# Mutating an antibody Fv against a bacterial TPM domain-containing protein

The binder, an antibody Fv, covered a patch of a bacterial TPM domain-containing protein made up of a loop with aromatic side chains, neighboring helices, and scattered lysines and arginines.

Target sequence: MRWYKNIYLGDNARKKKSAIIAKAEAHRFQHDIYFIVLSSTEGNLLEMMSAVQLLQPHYRQPYVWEKLFVVGIAKGYDEAVMTMAAVITDTYNATGAFDVAEYLGIRVDA

Starting Fv: VH: QVQLVQSGPEVKKPGTSMKISCKASGFTFTDASIQWVRQARGQRLEWIGWINAEDGKTNYAQKFQERVTITRDMSTSTAYMELSSLRSEDTAVYYCAASYDDPLILEYWGQGTLVTVSS VL: DIQMTQSPSSLSASVGDRVTITCRASQSVDFLLNWYQQKPGRAPKLLIYAADLLESGVPSRFSGSGSGTDFTLTISSLQPEDFATYYCQQVSSGRRTFGQGTKLEIK

Structure prediction before any mutation:
């Protein structure tokens, strides 16, 4: 699992950033924590995934886990929606398009 | 070090109420989920409910929904569980348990409180 | 509420034995199933969470498996300190439920 260096943080997640990241890397349950993940290059821009969802065996497989690139963290569903919207809005305002990986300078195949 | 210290044993008559305290230390209380579990002698564990310490939201097992109230006091880092209309079958050891912002596990446990309901 | 049924209710085994305890849910709980160990006179201790993830400090002889409705706790080589009652707990719904327990006695 990879983390964007200038990660978007919801207000309720900001003070807990280090703990949230540590729990995710340790495969711990986290209630009401959401990650904004840069997903497939096949036209999907971003996915909103709960911390609980990422404990599924499928996501814990190394070839899946290592491809997850987190660009945002939020506590609560509404905050997650707003965080994802902020990434998309910044991308569009800066580029006039929705290529989030290009805007953030992220190499998707790395 | 995380510690949960519960109030002492109680003997109650049927039809009355009981209220157990659970004082937490060694972690930031606003980040805790406090859950309550009971066990009658020789019986299985029964989940009663939980409270989110930050916002005070609760969820109760169906069996206890109409008789239980779980609360917390932020200033004392203490959770409370009150059970009303007591019956002899409510005789049990009552545990509080906590996890750091995670209501899906019971990570830290109090010492238990024996409540005896007898006529 | 989701009913959790454990099997067997009790068993006796010798040190070094492989022990298997099962837990069945009345409806799918996906992977949201925890296992607890309880020794007499003590509070329960978390062993396994999310069906197969080992809690920190729990010996590697403990393992969990299963998904949906059928789950298994395995002790690969039973030790004297493993004498206890074992409980599964589903956490798929907001109203958690425990299995009735499996009492493990050491011969």
């Amino acid at each position: 699992m990879r983390w964007y260096k200038n990660i978007y943080l919801g207000d309720n997640a900001r003070k807990k950033k280090s703990a949230i990241i540590a729990k995710a890397e340790a495969h711990r349950f986290q209630h009401d924590i959401y990650f904004i993940v840069l997903s497939s290059t096949e036209g999907n821009l971003l996915e909103m995934m709960s911390a609980v969802q990422l404990l599924q065996p499928h996501y814990r497989q190394p070839y899946v886990w290592e491809k997850l690139f987190v660009v945002g963290i939020a506590k609560g569903y509404d905050e997650a929606v707003m965080t994802m919207a902020a990434v998309i809005t910044d991308t569009y305002n800066a580029t006039g398009a929705f290529d989030v990986a290009e805007y953030l300078g992220i190499r998707v195949d790395a | 070090q995380v510690q949960l210290v519960q109030s002492g044993p109680e003997v109650k008559k049927p039809g009355t109420s009981m209220k157990i305290s659970c004082k937490a230390s060694g972690f930031t209380f606003t980040d805790a989920s406090i859950q309550w579990v009971r066990q009658a002698r020789g019986q299985r564990l029964e989940w009663i409910g939980w409270i989110n310490a930050e916002d005070g939201k609760t969820n109760y097992a169906q069996k206890f929904q109409e008789r239980v109230t779980i609360t917390r006091d932020m200033s004392t880092s203490t959770a409370y569980m009150e059970l009303s209309s007591l019956r002899s079958e409510d005789t049990a050891v009552y545990y509080c348990a906590a996890s750091y912002d995670d209501p899906l596990i019971l990570e830290y446990w109090g010492q238990g409180t024996l409540v005896t309901v007898s006529s | 509420d989701i009913q959790m049924t454990q099997s067997p209710s009790s068993l006796s085994a010798s040190v070094g034995d492989r022990v298997t305890i099962t837990c069945r849910a009345s409806q799918s709980v996906d992977f949201l199933l925890n296992w607890y160990q309880q020794k007499p006179g003590r509070a329960p201790k978390l062993l396994i969470y999310a069906a197969d993830l080992l809690e920190s400090g729990v010996p590697s002889r403990f393992s969990g498996s299963g998904s949906g409705t059928d789950f298994t706790l395995t002790i690969s080589s039973l030790q004297p300190e493993d004498f206890a009652t074992y409980y599964c707990q589903q956490v798929s719904s907001g109203r958690r439920t425990f299995g009735q327990g499996t009492k493990l006695e050491i011969k």

Residues are numbered sequentially along each chain, not by an antibody scheme. All structures and binding changes here were computed, not measured. Each variant was built on and compared with the best design so far, called the reference.

## 1. Light-chain Ala50Ile

Ala50, in CDR-L2, rested against target Phe29. Replacing it with isoleucine was strongly disfavored by the calculation, and no reliable binding mode emerged. A branched side chain probably needed more room than this spot offered.

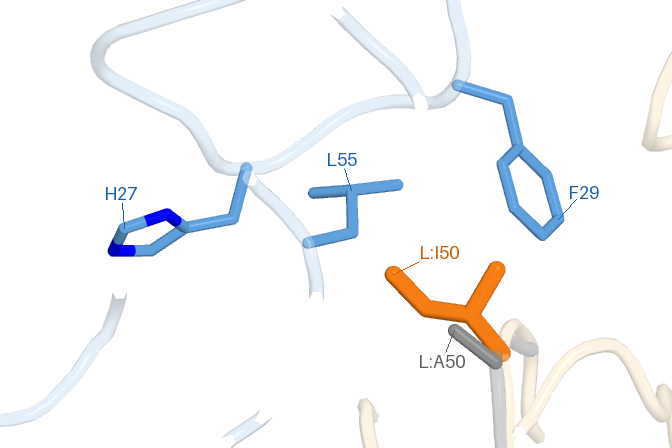
Light-chain Ala50Ile overlaid on the reference pose near target His27, Phe29 and Leu55, with the old side chain gray, the new one orange and the target blue. These views use one predicted model apiece and draw its polar contacts as dashes; the text counts only contacts that most of the models share.

## 2. Heavy-chain Asp102Ser

Asp102, in CDR-H3, also lay against target Phe29. Serine was predicted to be harmless but no improvement, so the reference stayed. It touched Phe29 and His31, while heavy-chain Asp101 switched its salt bridge from target Lys75 to Lys23. The charge at 102 seemed dispensable.

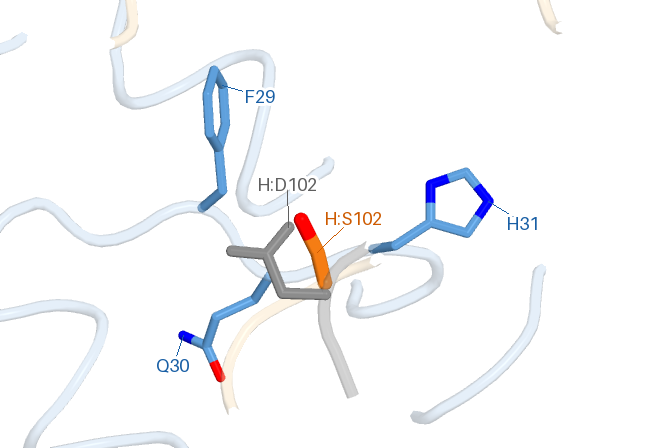
Heavy-chain Asp102Ser with target Phe29, Gln30 and His31.

## 3. Heavy-chain Asp102Lys / light-chain Leu32Phe

Both Asp102 and the CDR-L1 residue Leu32 contacted target Phe29. This variant ranked far lower, and the model could not place it with confidence. Lysine brought positive charge toward a basic surface and phenylalanine may have crowded Phe29, but the two effects could not be separated.

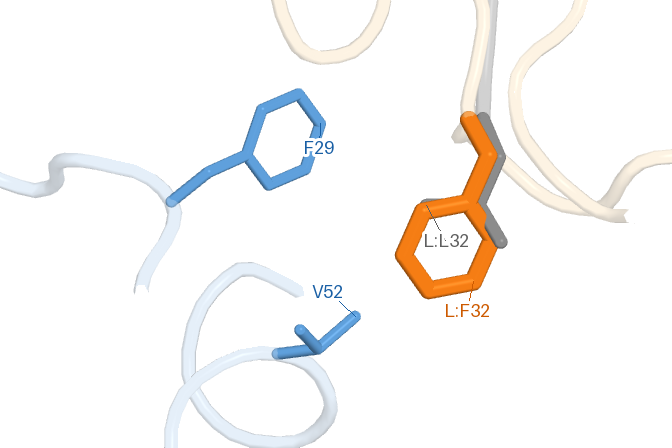
Light-chain Leu32Phe overlaid on the reference pose, with target Phe29 and Val52.

## 4. Heavy-chain Leu104Phe

Leu104, in CDR-H3, leaned on target Phe29. The mutation was expected to enhance affinity, and this variant became the reference. Phe104 kept the Phe29 contact and also reached His31 and Val52. Its broad ring probably bridged the target's loop and the adjacent helix, burying surface that leucine had left uncovered.

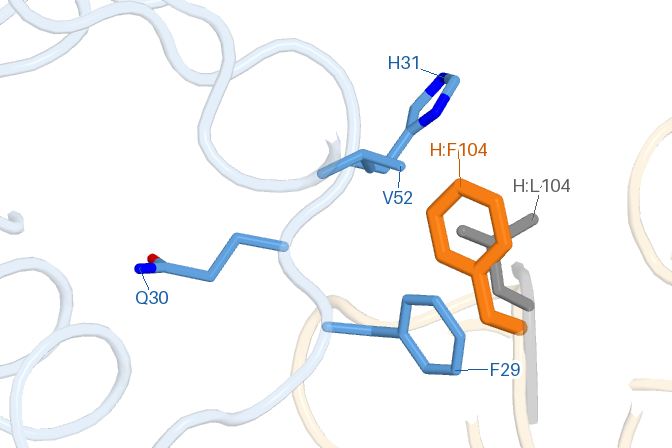
Heavy-chain Leu104Phe with target Phe29, Gln30, His31 and Val52.

## 5. Heavy-chain Phe104Gly

This mutation removed the ring that spanned target Phe29, His31 and Val52. It was predicted to be harmful, and Phe104 stayed. Glycine only grazed Phe29, supporting the idea that nonpolar bulk mattered here, although a looser CDR-H3 backbone could also have contributed.

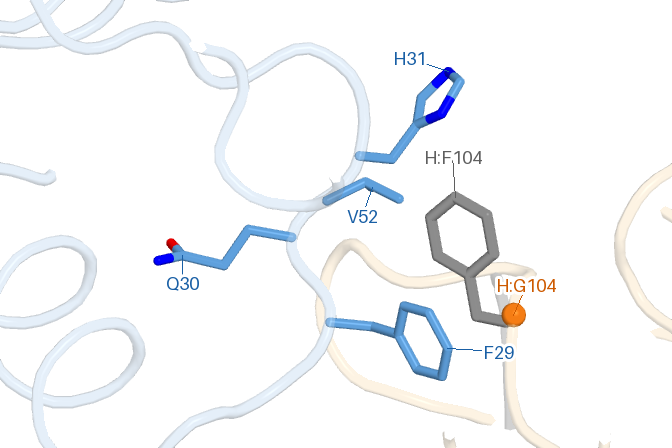
Heavy-chain Phe104Gly with target Phe29, Gln30, His31 and Val52.

## 6. Heavy-chain Pro103Phe / light-chain Phe31Asn

Pro103 sat against target His31, while Phe31, in CDR-L1, covered target Val52, Leu55 and Gln56. The calculation favored the pair, and both mutations were carried into the new reference.

Phe103 kept the His31 contact. Asn31 still touched Gln56 and made a hydrogen bond to the backbone of Leu55. Light-chain Leu32 now reached Val52, while heavy-chain Asp101 lost its salt bridge to Lys75. An aromatic partner for the histidine and an amide for the helix backbone were both plausible benefits, but neither was tested alone.

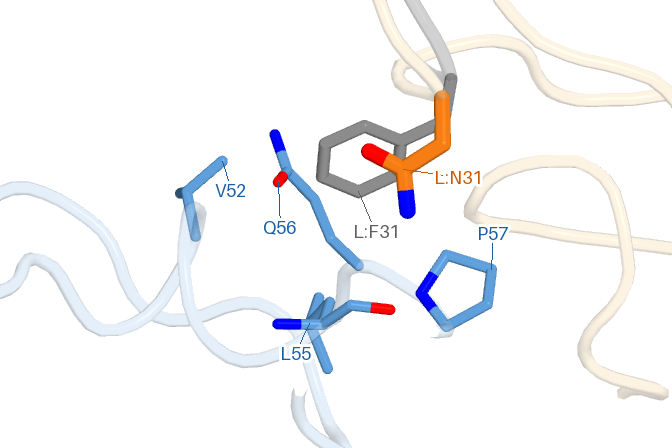
Light-chain Phe31Asn with target Val52, Leu55, Gln56 and Pro57.

## 7. Light-chain Asn34Asp

Asn34, in CDR-L1, made only glancing contact with target Phe29. Aspartate was expected to reduce affinity sharply, and the predicted complex was too uncertain to read. Since the two side chains are nearly the same size, the likely problem was a charge, or a lost hydrogen-bond donor, in a sheltered spot.

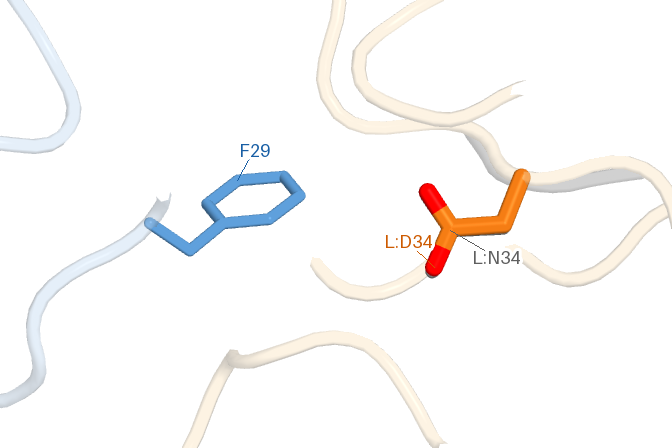
Light-chain Asn34Asp overlaid on the reference pose, with target Phe29.

## 8. Heavy-chain Phe103Tyr/Phe104Leu

Phe103 contacted target His31, and Phe104 contacted Phe29, His31 and Val52. The double mutant ranked much lower. Tyr103 still met His31, but Leu104 reached only Phe29, and the salt bridge from heavy-chain Glu54 to target Lys75 disappeared. Reduced coverage at 104 fitted the earlier results, though the added hydroxyl may also have carried a cost.

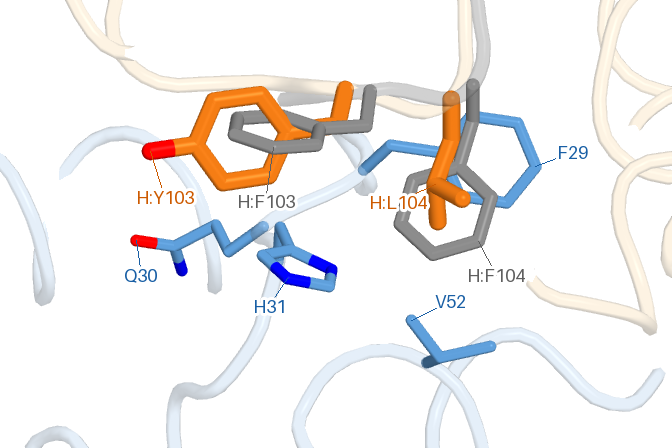
Heavy-chain Phe103Tyr/Phe104Leu with target Phe29, Gln30, His31 and Val52.

## 9. Heavy-chain Phe104Leu / light-chain Asn31Phe

These reversions replaced the ring on target Phe29, His31 and Val52 and the amide bonded to the Leu55 backbone. Together they were predicted to be very harmful.

Leu104 touched Phe29 and Val52 but missed His31. Light-chain Phe31 spread over Val52, Leu55, Gln56 and Pro57 without the hydrogen bond, and light-chain Leu32 lost Val52. Wider contact at 31 apparently could not offset these losses, and retaining Phe103 was not enough.

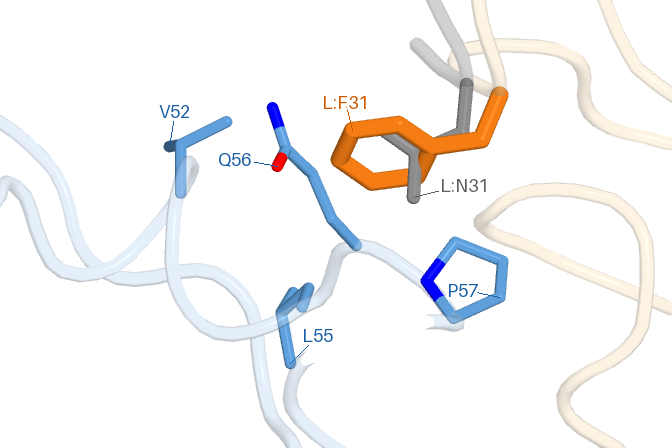
Light-chain Asn31Phe with target Val52, Leu55, Gln56 and Pro57.

## 10. Heavy-chain Glu107Ala / light-chain Val91Leu

In the reference, Glu107 of CDR-H3 just brushed target Arg28, and Val91 of CDR-L3 just brushed Phe29. The calculation strongly disfavored this variant. Leu91 made fuller contact with Phe29, but Ala107 had no lasting partner, and heavy-chain Asp101 lost both a salt bridge to Lys16 and its backbone hydrogen bond to His31. Either mutation might have shifted CDR-H3.

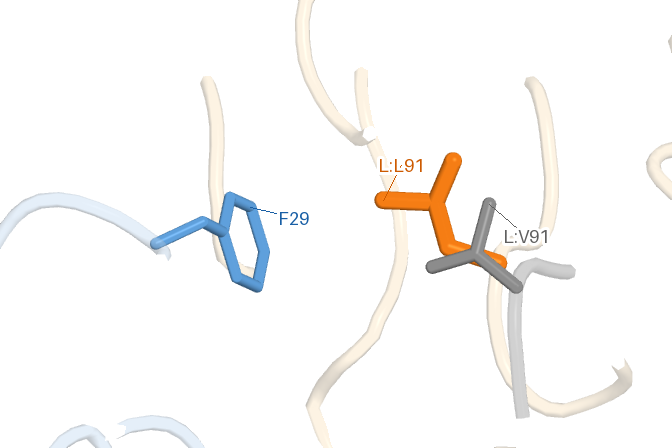
Light-chain Val91Leu with target Phe29.

## 11. Heavy-chain Ile105Leu / light-chain Leu32Val

Ile105, in CDR-H3, bordered target Phe29, and Leu32 touched both Phe29 and Val52. A large drop in affinity was predicted. Both new residues still met Phe29, but the shorter Val32 missed Val52, and the heavy-chain Glu54 bridge to Lys75 was lost. The fit around Phe29 seemed to depend on shape as well as hydrophobicity.

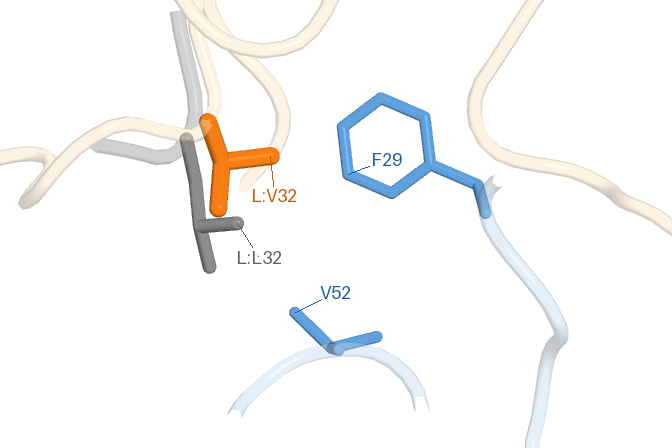
Light-chain Leu32Val with target Phe29 and Val52.

## 12. Heavy-chain Phe103Tyr / light-chain Leu32Ile

Phe103 lay on target His31, and Leu32 on Phe29 and Val52. This combination ranked far below the reference. The new side chains kept the same partners, so their own contacts did not explain the result. Elsewhere, heavy-chain Glu54 lost Lys75, and heavy-chain Asp101 lost Lys16 and the His31 backbone bond, suggesting that the Fv sat differently.

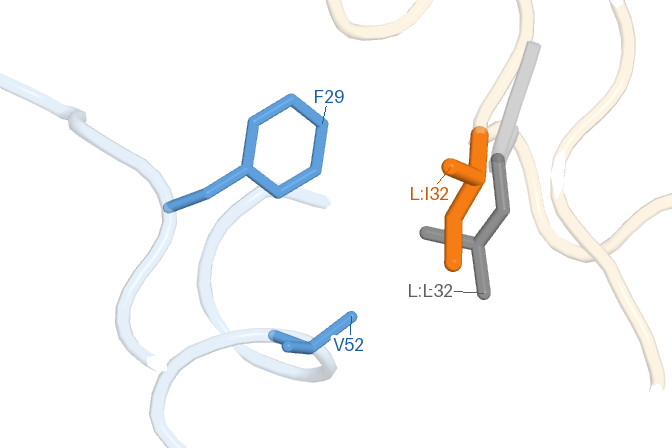
Light-chain Leu32Ile with target Phe29 and Val52.

## 13. Heavy-chain Asp101Glu / light-chain Asn31Lys

Asp101, in CDR-H3, formed salt bridges with target Lys16 and Lys23 and a backbone-to-backbone hydrogen bond with His31. Asn31 bonded to the Leu55 backbone and touched Gln56. The pair was heavily disfavored by the calculation, with no trustworthy docking. The longer glutamate may have misplaced the charge, or lysine may have been a poor substitute for the amide near a basic surface.

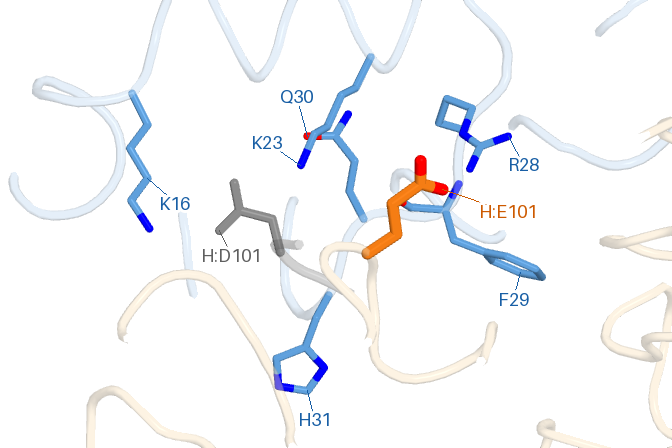
Heavy-chain Asp101Glu overlaid on the reference pose, with target Lys16, Lys23, Arg28, Phe29, Gln30 and His31.

## 14. Heavy-chain Tyr100Phe/Ile105Leu

Tyr100, in CDR-H3, had only marginal contact with target Lys23, while Ile105 rested on Phe29. The variant was expected to reduce affinity.

Phe100 made a backbone hydrogen bond to Lys23, and Leu105 stayed on Phe29. In the heavy chain, Asp101 gained a salt bridge to Arg28 and Asp102 bonded to the His31 backbone, but Asp31 and Asp101 both lost Lys16, and Glu54 lost Lys75. The rearranged polar network was apparently a poorer trade.

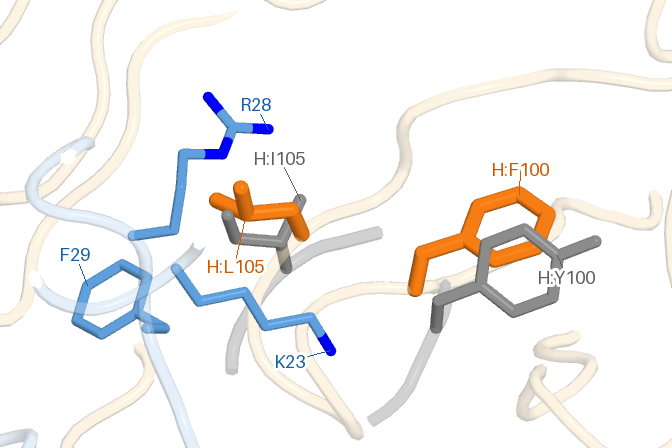
Heavy-chain Tyr100Phe/Ile105Leu with target Lys23, Arg28 and Phe29.

## 15. Heavy-chain Asp101Trp / light-chain Ala50Ile

Asp101 engaged target Lys16, Lys23 and the His31 backbone, and Ala50 adjoined Phe29. The variant ranked much lower and had no dependable bound structure. Tryptophan could not form the salt bridges, but Ala50Ile had been strongly disfavored by itself, so this said little about position 101.

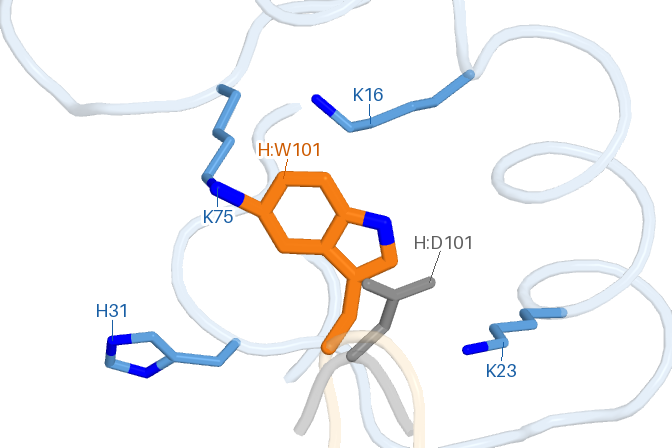
Heavy-chain Asp101Trp with target Lys16, Lys23, His31 and Lys75.

## 16. Light-chain Leu32Asp

Leu32 made nonpolar contact with target Phe29 and Val52. Aspartate was predicted to be severely harmful, leaving the binding mode unresolved. A carboxylate between these hydrophobic residues would probably give up water with no charged partner to compensate.

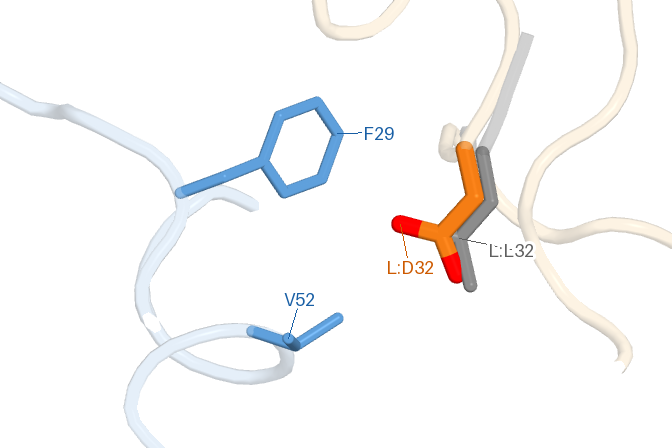
Light-chain Leu32Asp overlaid on the reference pose, with target Phe29 and Val52.

## 17. Heavy-chain Asp102Ser

Asp102 still touched target Phe29 when this mutation was tried on the updated reference. Predicted affinity was essentially unchanged, and aspartate was retained. Serine kept the Phe29 contact, again suggesting that this position did not need an acid.

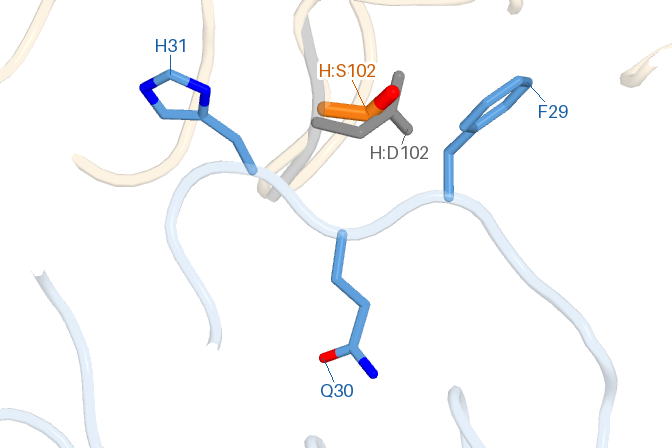
Heavy-chain Asp102Ser with target Phe29, Gln30 and His31.

## The overall best design

Variant 6 ranked highest, carrying heavy-chain Pro103Phe/Leu104Phe and light-chain Phe31Asn. It ranked far above the starting Fv, although its predicted interface was only moderately confident.

Final Fv: VH: QVQLVQSGPEVKKPGTSMKISCKASGFTFTDASIQWVRQARGQRLEWIGWINAEDGKTNYAQKFQERVTITRDMSTSTAYMELSSLRSEDTAVYYCAASYDDFFILEYWGQGTLVTVSS VL: DIQMTQSPSSLSASVGDRVTITCRASQSVDNLLNWYQQKPGRAPKLLIYAADLLESGVPSRFSGSGSGTDFTLTISSLQPEDFATYYCQQVSSGRRTFGQGTKLEIK

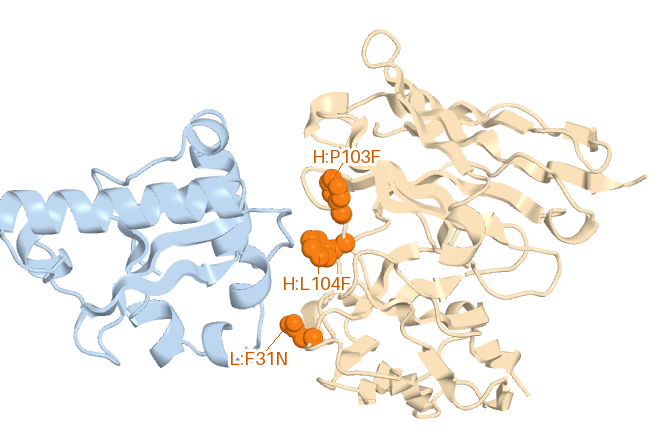
The final complex, with the target pale blue, the binder pale orange and side chains that differ from the start as orange spheres.

## What this target wants from a binder

The predictions favored a close, mostly nonpolar fit around target Phe29, supplied by heavy-chain Phe104 and Ile105 and light-chain Leu32, Tyr49 and Ala50. The clearest gain came from an aromatic ring at heavy-chain 104 that also reached His31 and Val52. Heavy-chain Phe103 on His31 and light-chain Asn31 at the Leu55 backbone were favored as a pair.

Around that core, the best model matched basic target residues with acids. Heavy-chain Asp31 and Asp101 met Lys16, Asp101 also met Lys23, and Glu54 met Lys75. Light-chain Glu55 and Asp52 met Arg28 and Arg60. These bridges were not tested individually, but several lower-ranked variants lost those to Lys16 or Lys75. Heavy-chain 102 accepted either aspartate or serine.

The calculations argued against acids at light-chain 32 and 34, a bulky branched residue at light-chain 50, and shrinking heavy-chain 104. Even conservative swaps at heavy-chain 103 and 105 and light-chain 32 deserve caution, although they were disfavored only in combinations and their separate effects remained unknown.